Student: The site on this target, a DUF7674 family protein from Lactococcus taiwanensis, features a histidine on a helix, a side chain that can both pack and hydrogen-bond. How does a nanobody engage it? Here are the sequences, each numbered sequentially.

Target: MINYDNANYVLINKFPKMREIYLEDEDYYEDLPYLFYESEFTPYIMKLIDTNSITQLKEVFEFIEKLLEMGDERLRTLVGVSVVESLFFENKFMENFEELSKLMGKHTLMEFHQCTDFKNRIENEQKK

Starting nanobody: EVQLVESGGGLVQAGGSLRLSCVASGITSRLVAVAWYRQPPGNERDWVATIVGDLTAYADSVKGRFTVSRDNAKNTLYLQMNSLEPEDTATYYCWDFIRQIWGQGTLVTVSS

Tutor: The binder surrounds that residue, the target's His113, with side chains from its CDR loops and framework. All the structures and binding outcomes we discuss are computed, not measured.

Student: Take A57M with I98G. The binder's Ala57 in CDR2 touches the target's Met110, and its Ile98 in CDR3 lies against the target's Phe97, Glu98, Ser101 and Leu109.

Tutor: Predicted binding is weaker, with no reliable pose. Glycine probably gives up useful packing, though the methionine may share the blame. The starting nanobody remains the working design.

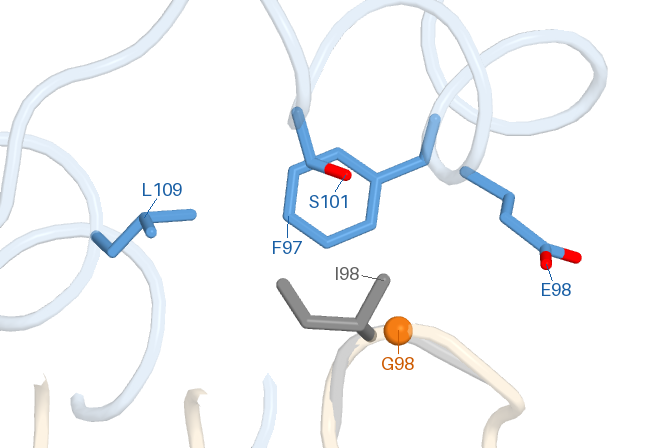
I98G overlaid on the earlier pose near target Phe97, Glu98, Ser101 and Leu109, with the old side chain gray, the new orange and the target blue. The close-ups each come from a single predicted structure, whose polar contacts are dashed; a bond that most other predictions lack is treated as absent in the text.

Student: What about A33Y in CDR1? The binder's Ala33 has no consistent contact.

Tutor: It is predicted to weaken binding greatly, and the placement becomes uncertain. A large ring may not fit with the neighbors it has here.

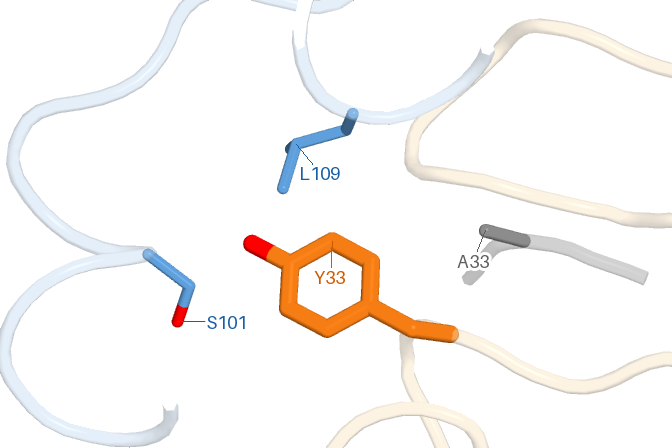
A33Y near target Ser101 and Leu109.

Student: And A35Q with Q100L? The binder's Ala35 in CDR1 meets the target's His113, while Gln100 in CDR3 grazes the target's Met94.

Tutor: Predicted affinity decreases sharply, leaving no trustworthy pose. Glutamine might crowd the histidine, but the mutations aren't separated.

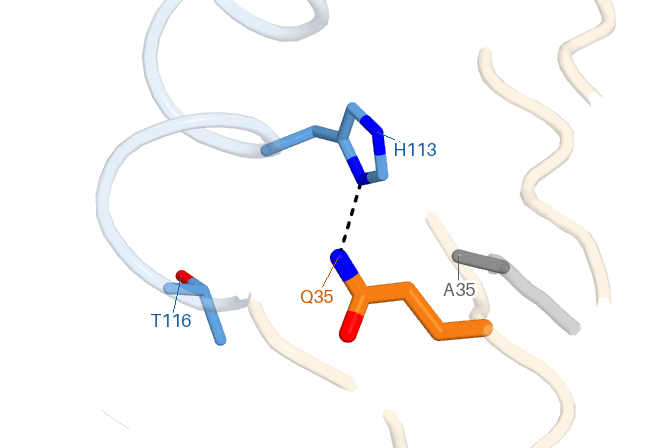
A35Q beside target His113 and Thr116.

Student: Suppose we combine A35L, V52Y and W95Y. Besides Ala35 on the target's His113, that changes Val52 in CDR2, against the target's Lys106, Leu109 and Met110, and Trp95 in CDR3, which brushes the target's Thr116.

Tutor: Predicted binding is much weaker, without a dependable structure. Enlarging two residues that already touch the helix could overfill the interface.

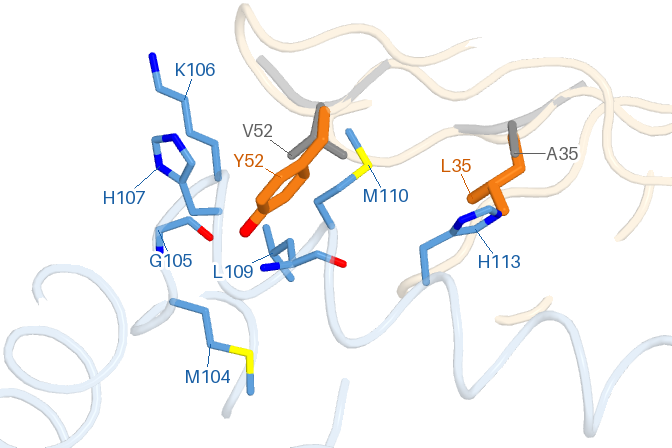
V52Y and A35L overlaid on the earlier pose near target Lys106, Leu109, Met110 and His113.

Student: How about G53Y with I98V? The binder's Gly53 in CDR2 makes no lasting contact, and Ile98 sits against the target's Phe97, Glu98, Ser101 and Leu109.

Tutor: Predicted binding is stronger, and both mutations enter the working design. Tyr53 rests on the target's Lys106 and Leu109, while Val98 retains only the target's Glu98 and Ser101. The ring plausibly adds nonpolar packing, though neither mutation is assessed alone.

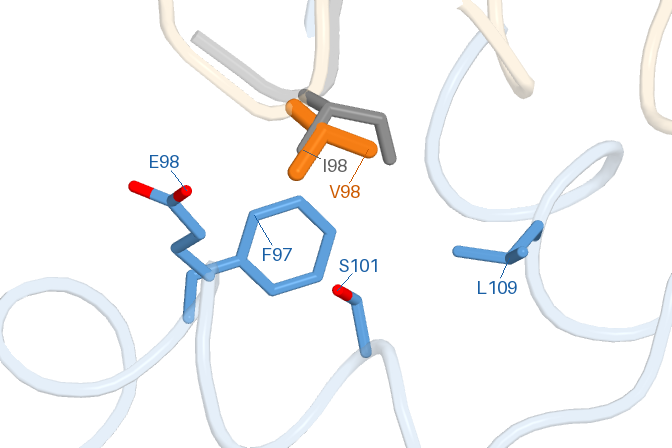
I98V with target Phe97, Glu98, Ser101 and Leu109.

Student: What does D54Y do? The binder's Asp54 in CDR2 forms a salt bridge with the target's Lys106.

Tutor: Predicted affinity decreases greatly, and no clear pose emerges. Losing the negative charge beside that lysine is a likely cause, although added bulk could matter too.

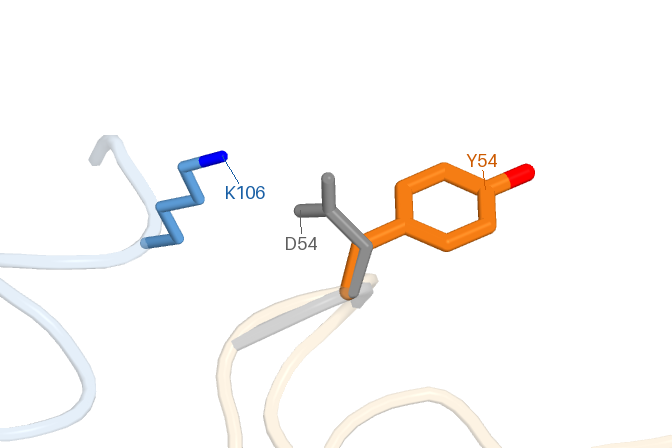
D54Y overlaid on the earlier pose beside target Lys106.

Student: Next door is L55V. The binder's Leu55 touches the target's Lys106, His107 and Met110.

Tutor: This is predicted to weaken binding substantially, with the pose unresolved. Valine branches close to the backbone, which may suit this part of CDR2 poorly.

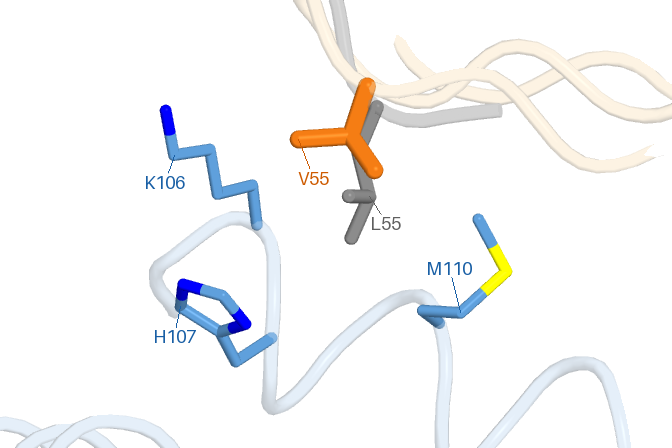
L55V near target Lys106, His107 and Met110.

Student: In CDR3, consider F97Y with R99N. The binder's own Phe97 leans on the target's His113, and Arg99 forms a salt bridge with the target's Glu98.

Tutor: Predicted binding is far weaker, and the docking is uncertain. Asparagine cannot keep the charge pair, and the tyrosine hydroxyl may lack room. Either could explain it.

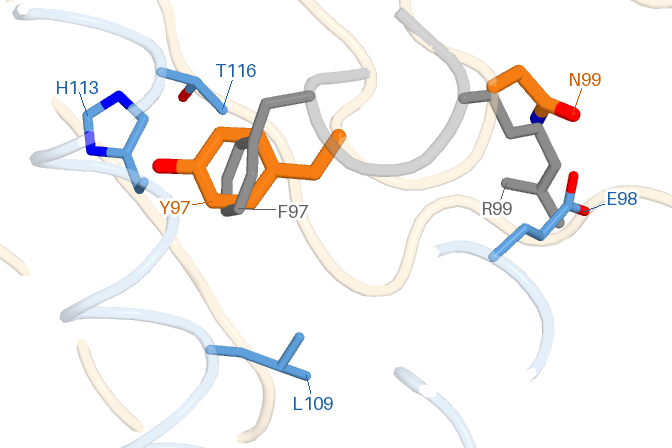
F97Y and R99N overlaid on the earlier pose near target Glu98, Leu109, His113 and Thr116.

Student: And F97L alone, changing that same ring on the target's His113?

Tutor: Predicted affinity increases, so Leu97 joins the working design. It contacts the target's Phe97, Leu109, His113 and Thr116, and the binder's framework Trp47 gains a hydrogen bond to His113. Leucine seems to settle into this largely nonpolar patch better than a flat ring.

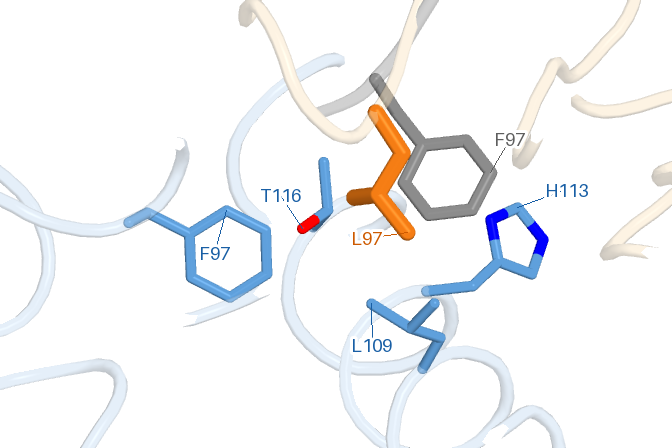
F97L among target Phe97, Leu109, His113 and Thr116.

Student: With Leu97 in place, what about A33Y? The binder's Ala33 still has no regular partner.

Tutor: Predicted binding is again much weaker, with no settled pose. The changes so far apparently don't let the ring fit.

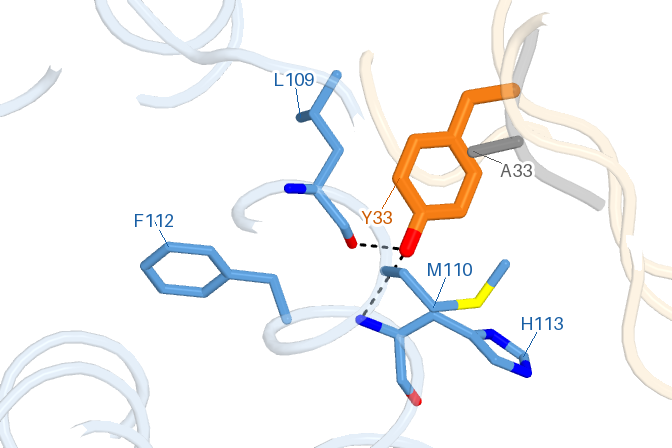
A33Y near target Leu109, Met110, Phe112 and His113.

Student: Take L55I, W95F and R99Y. The binder's Leu55 touches the target's Lys106 and His107, Trp95 now lies on the target's Thr116 and Asn120, and Arg99 only skims the target's Glu98.

Tutor: Together they are predicted to weaken binding greatly. Without a credible pose the cause is open, though isoleucine shares valine's branching, phenylalanine covers less surface than tryptophan, and tyrosine removes a charge.

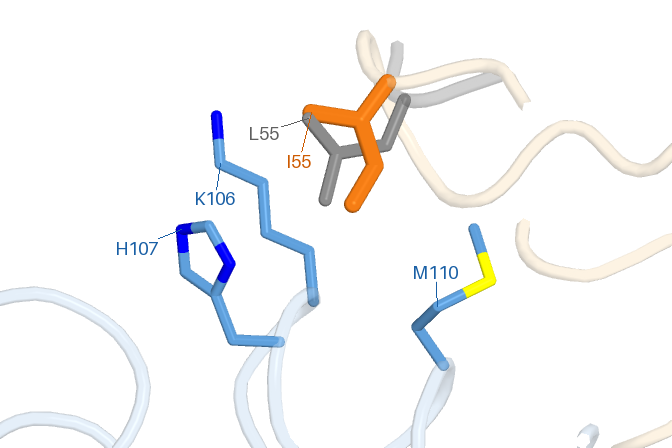
L55I near target Lys106, His107 and Met110.

Student: What of T50S, Y53L and W95F? The binder's Thr50 in CDR2 touches the target's Met110 and hydrogen-bonds to its His113. Tyr53 covers the target's Lys106 and Leu109, and Trp95 its Thr116 and Asn120.

Tutor: Predicted affinity decreases steeply, and the arrangement is uncertain. Every mutation shrinks a contacting side chain, so lost packing is a reasonable guess.

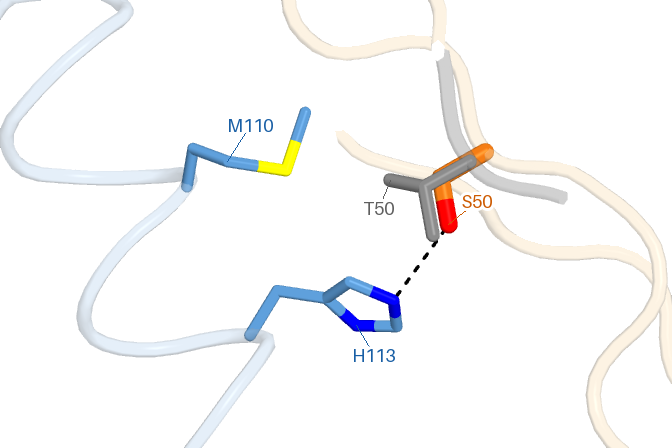
T50S beside target Met110 and His113.

Student: Now A33Y, L55D and A57Y. The binder's Ala33 lacks a stable contact, Leu55 meets the target's Lys106 and His107, and Ala57 meets the target's Met110.

Tutor: Predicted binding is much stronger, and all three enter the working design. Tyr33 lies against the target's Leu109, Met110 and His113, hydrogen-bonding to the histidine. Asp55 forms a salt bridge with the target's Lys106, and Tyr57 hydrogen-bonds to that lysine while covering Met110.

Elsewhere in the binder, Tyr37 gains a hydrogen bond to His113 as Trp47 and Thr50 lose theirs, and Thr50 leaves Met110. Tyr53 now touches the target's Gly105 and hydrogen-bonds to the backbone of its Met104. The CDR2 mutations may shift the interface so that Tyr33 fits, which would explain why A33Y fares differently alone.

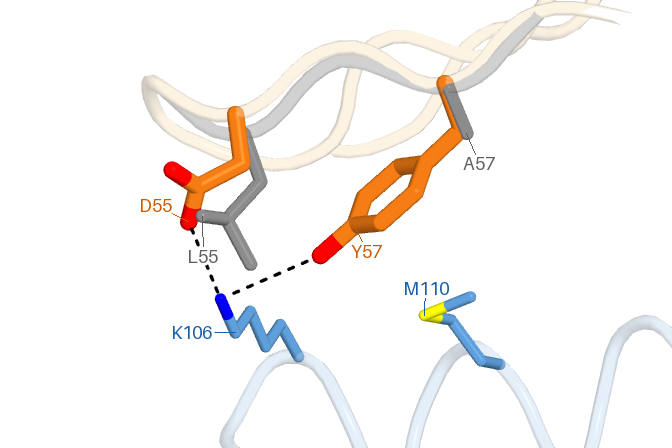
L55D and A57Y with target Lys106 and Met110, the old binder overlaid on the new pose.

Student: What about Y33H, Y53R and R99K? The binder's Tyr33 and Tyr53 make the contacts you just described, and Arg99 again pairs with the target's Glu98.

Tutor: Predicted binding is far weaker, with no convincing pose. Histidine shortens the reach at 33, arginine brings positive charge near the target's Lys106, and lysine changes the salt bridge geometry. Any might contribute.

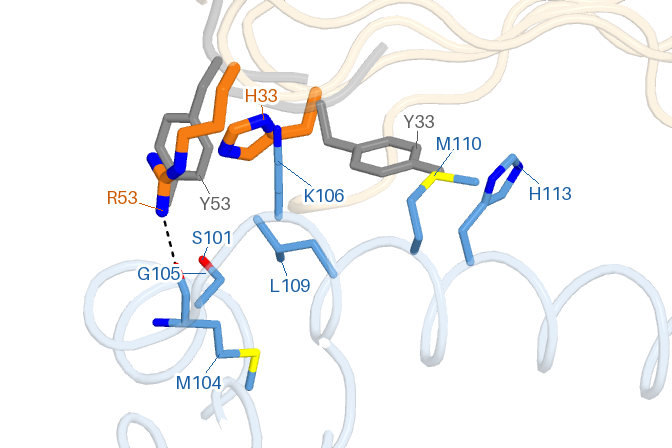
Y53R and Y33H near target Met104, Lys106, Leu109, Met110 and His113.

Student: And Y33R, T50L and R99S? The binder's Tyr33 holds the target's Leu109, Met110 and His113, Thr50 hardly reaches that histidine, and Arg99 pairs with the target's Glu98.

Tutor: Predicted affinity decreases greatly, and the pose is undetermined. Losing both the ring and the salt bridge probably hurts, while the leucine's effect can't be distinguished.

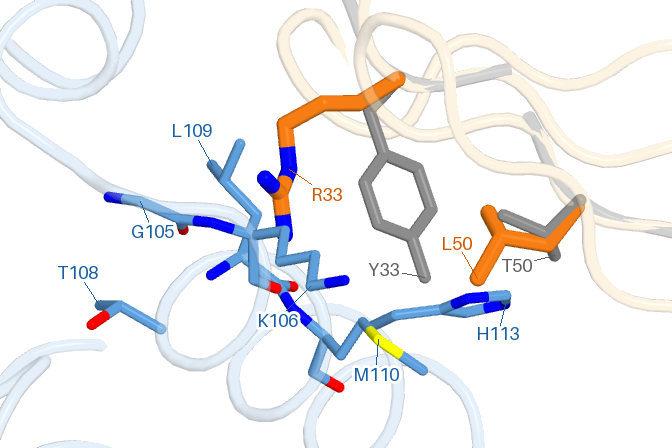
Y33R and T50L overlaid on the earlier pose near target Lys106, Leu109, Met110 and His113.

Student: Consider Y53L with D55Q. The binder's Tyr53 bonds to the target's Met104 backbone and covers its Gly105, Lys106 and Leu109. Asp55 pairs with that lysine.

Tutor: The pair is predicted to weaken binding markedly, leaving no firm placement. Removing a flat ring and a negative charge may loosen the hold around the lysine.

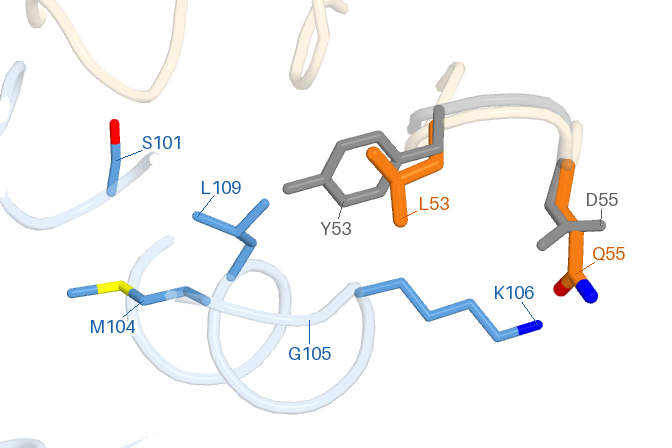
Y53L and D55Q overlaid on the earlier pose near target Met104, Gly105, Lys106 and Leu109.

Student: What about Y53F alone, removing the hydroxyl from the ring that bonds to the target's Met104?

Tutor: Predicted binding is essentially unchanged, and the working design keeps tyrosine. Phe53 loses the hydrogen bond but still covers the target's Gly105, Lys106 and Leu109. That suggests the ring matters more than its hydroxyl.

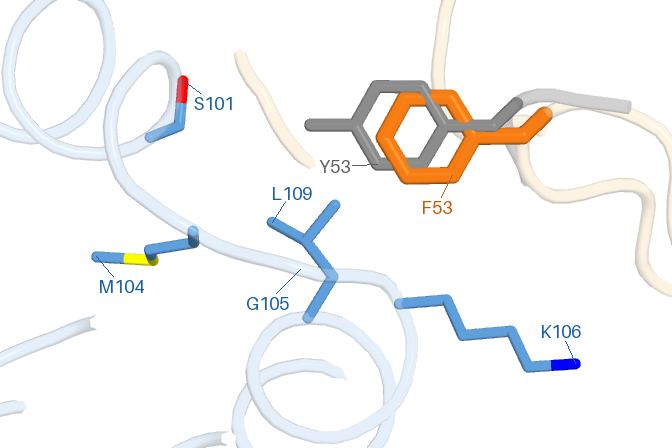
Y53F with target Met104, Gly105, Lys106 and Leu109.

Student: And Y33S? The binder's Tyr33 lies on the target's Leu109, Met110 and His113 and hydrogen-bonds to the histidine.

Tutor: Predicted binding is much weaker. Ser33 still hydrogen-bonds to His113, but the ring's packing is gone. The binder's Tyr37 and Trp95 lose contacts with His113, and Tyr57 loses its bond to the target's Lys106. New contacts from the binder's Glu44, Thr50 and Val52 apparently don't compensate. A hydroxyl alone seems insufficient here.

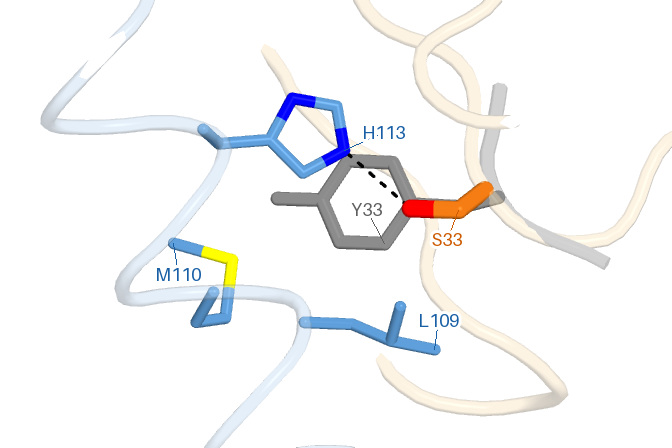
Y33S with target Leu109, Met110 and His113.

Student: Which design comes out best overall?

Tutor: The one carrying A33Y, G53Y, L55D, A57Y, F97L and I98V. Its predicted binding is much stronger than the starting nanobody's, and its interface is modelled with confidence.

Final nanobody: EVQLVESGGGLVQAGGSLRLSCVASGITSRLVYVAWYRQPPGNERDWVATIVYDDTYYADSVKGRFTVSRDNAKNTLYLQMNSLEPEDTATYYCWDLVRQIWGQGTLVTVSS

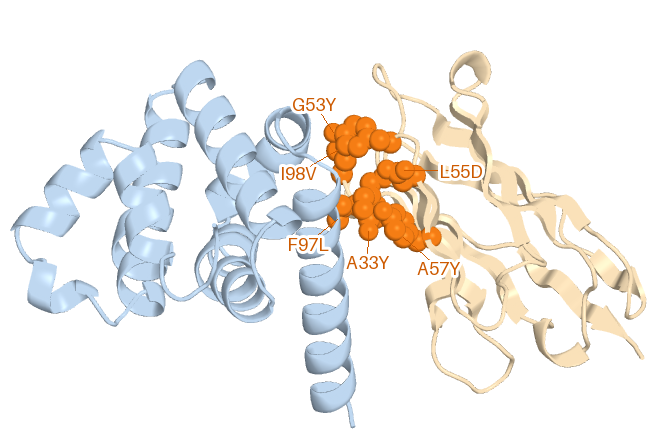
The whole final complex, with the target pale blue, the binder pale orange and side chains that differ from the start as orange spheres.

Student: So what does this target want from a binder?

Tutor: The predictions favor packing and hydrogen bonding around the target's His113, supplied by the binder's Tyr33 and Tyr37 with packing from Trp95. Tyr33 is favored only in the company of Asp55 and Tyr57, which engage the target's Lys106. Beside that lysine, position 53 suits an aromatic ring, with the hydroxyl optional.

In CDR3, they favor leucine at 97 against the target's Phe97, Leu109 and Phe112, and accept valine at 98. The binder's Arg99 pairs with the target's Glu98, and framework Tyr37 and Glu44 add polar links to the target's Asp117 and Lys128.

They disfavor serine at binder position 33, tyrosine in place of Asp54, and valine at 55. Enlarging Ala35 or Val52, or replacing Trp95 or Arg99, also looks risky, though that evidence comes only from combined mutations.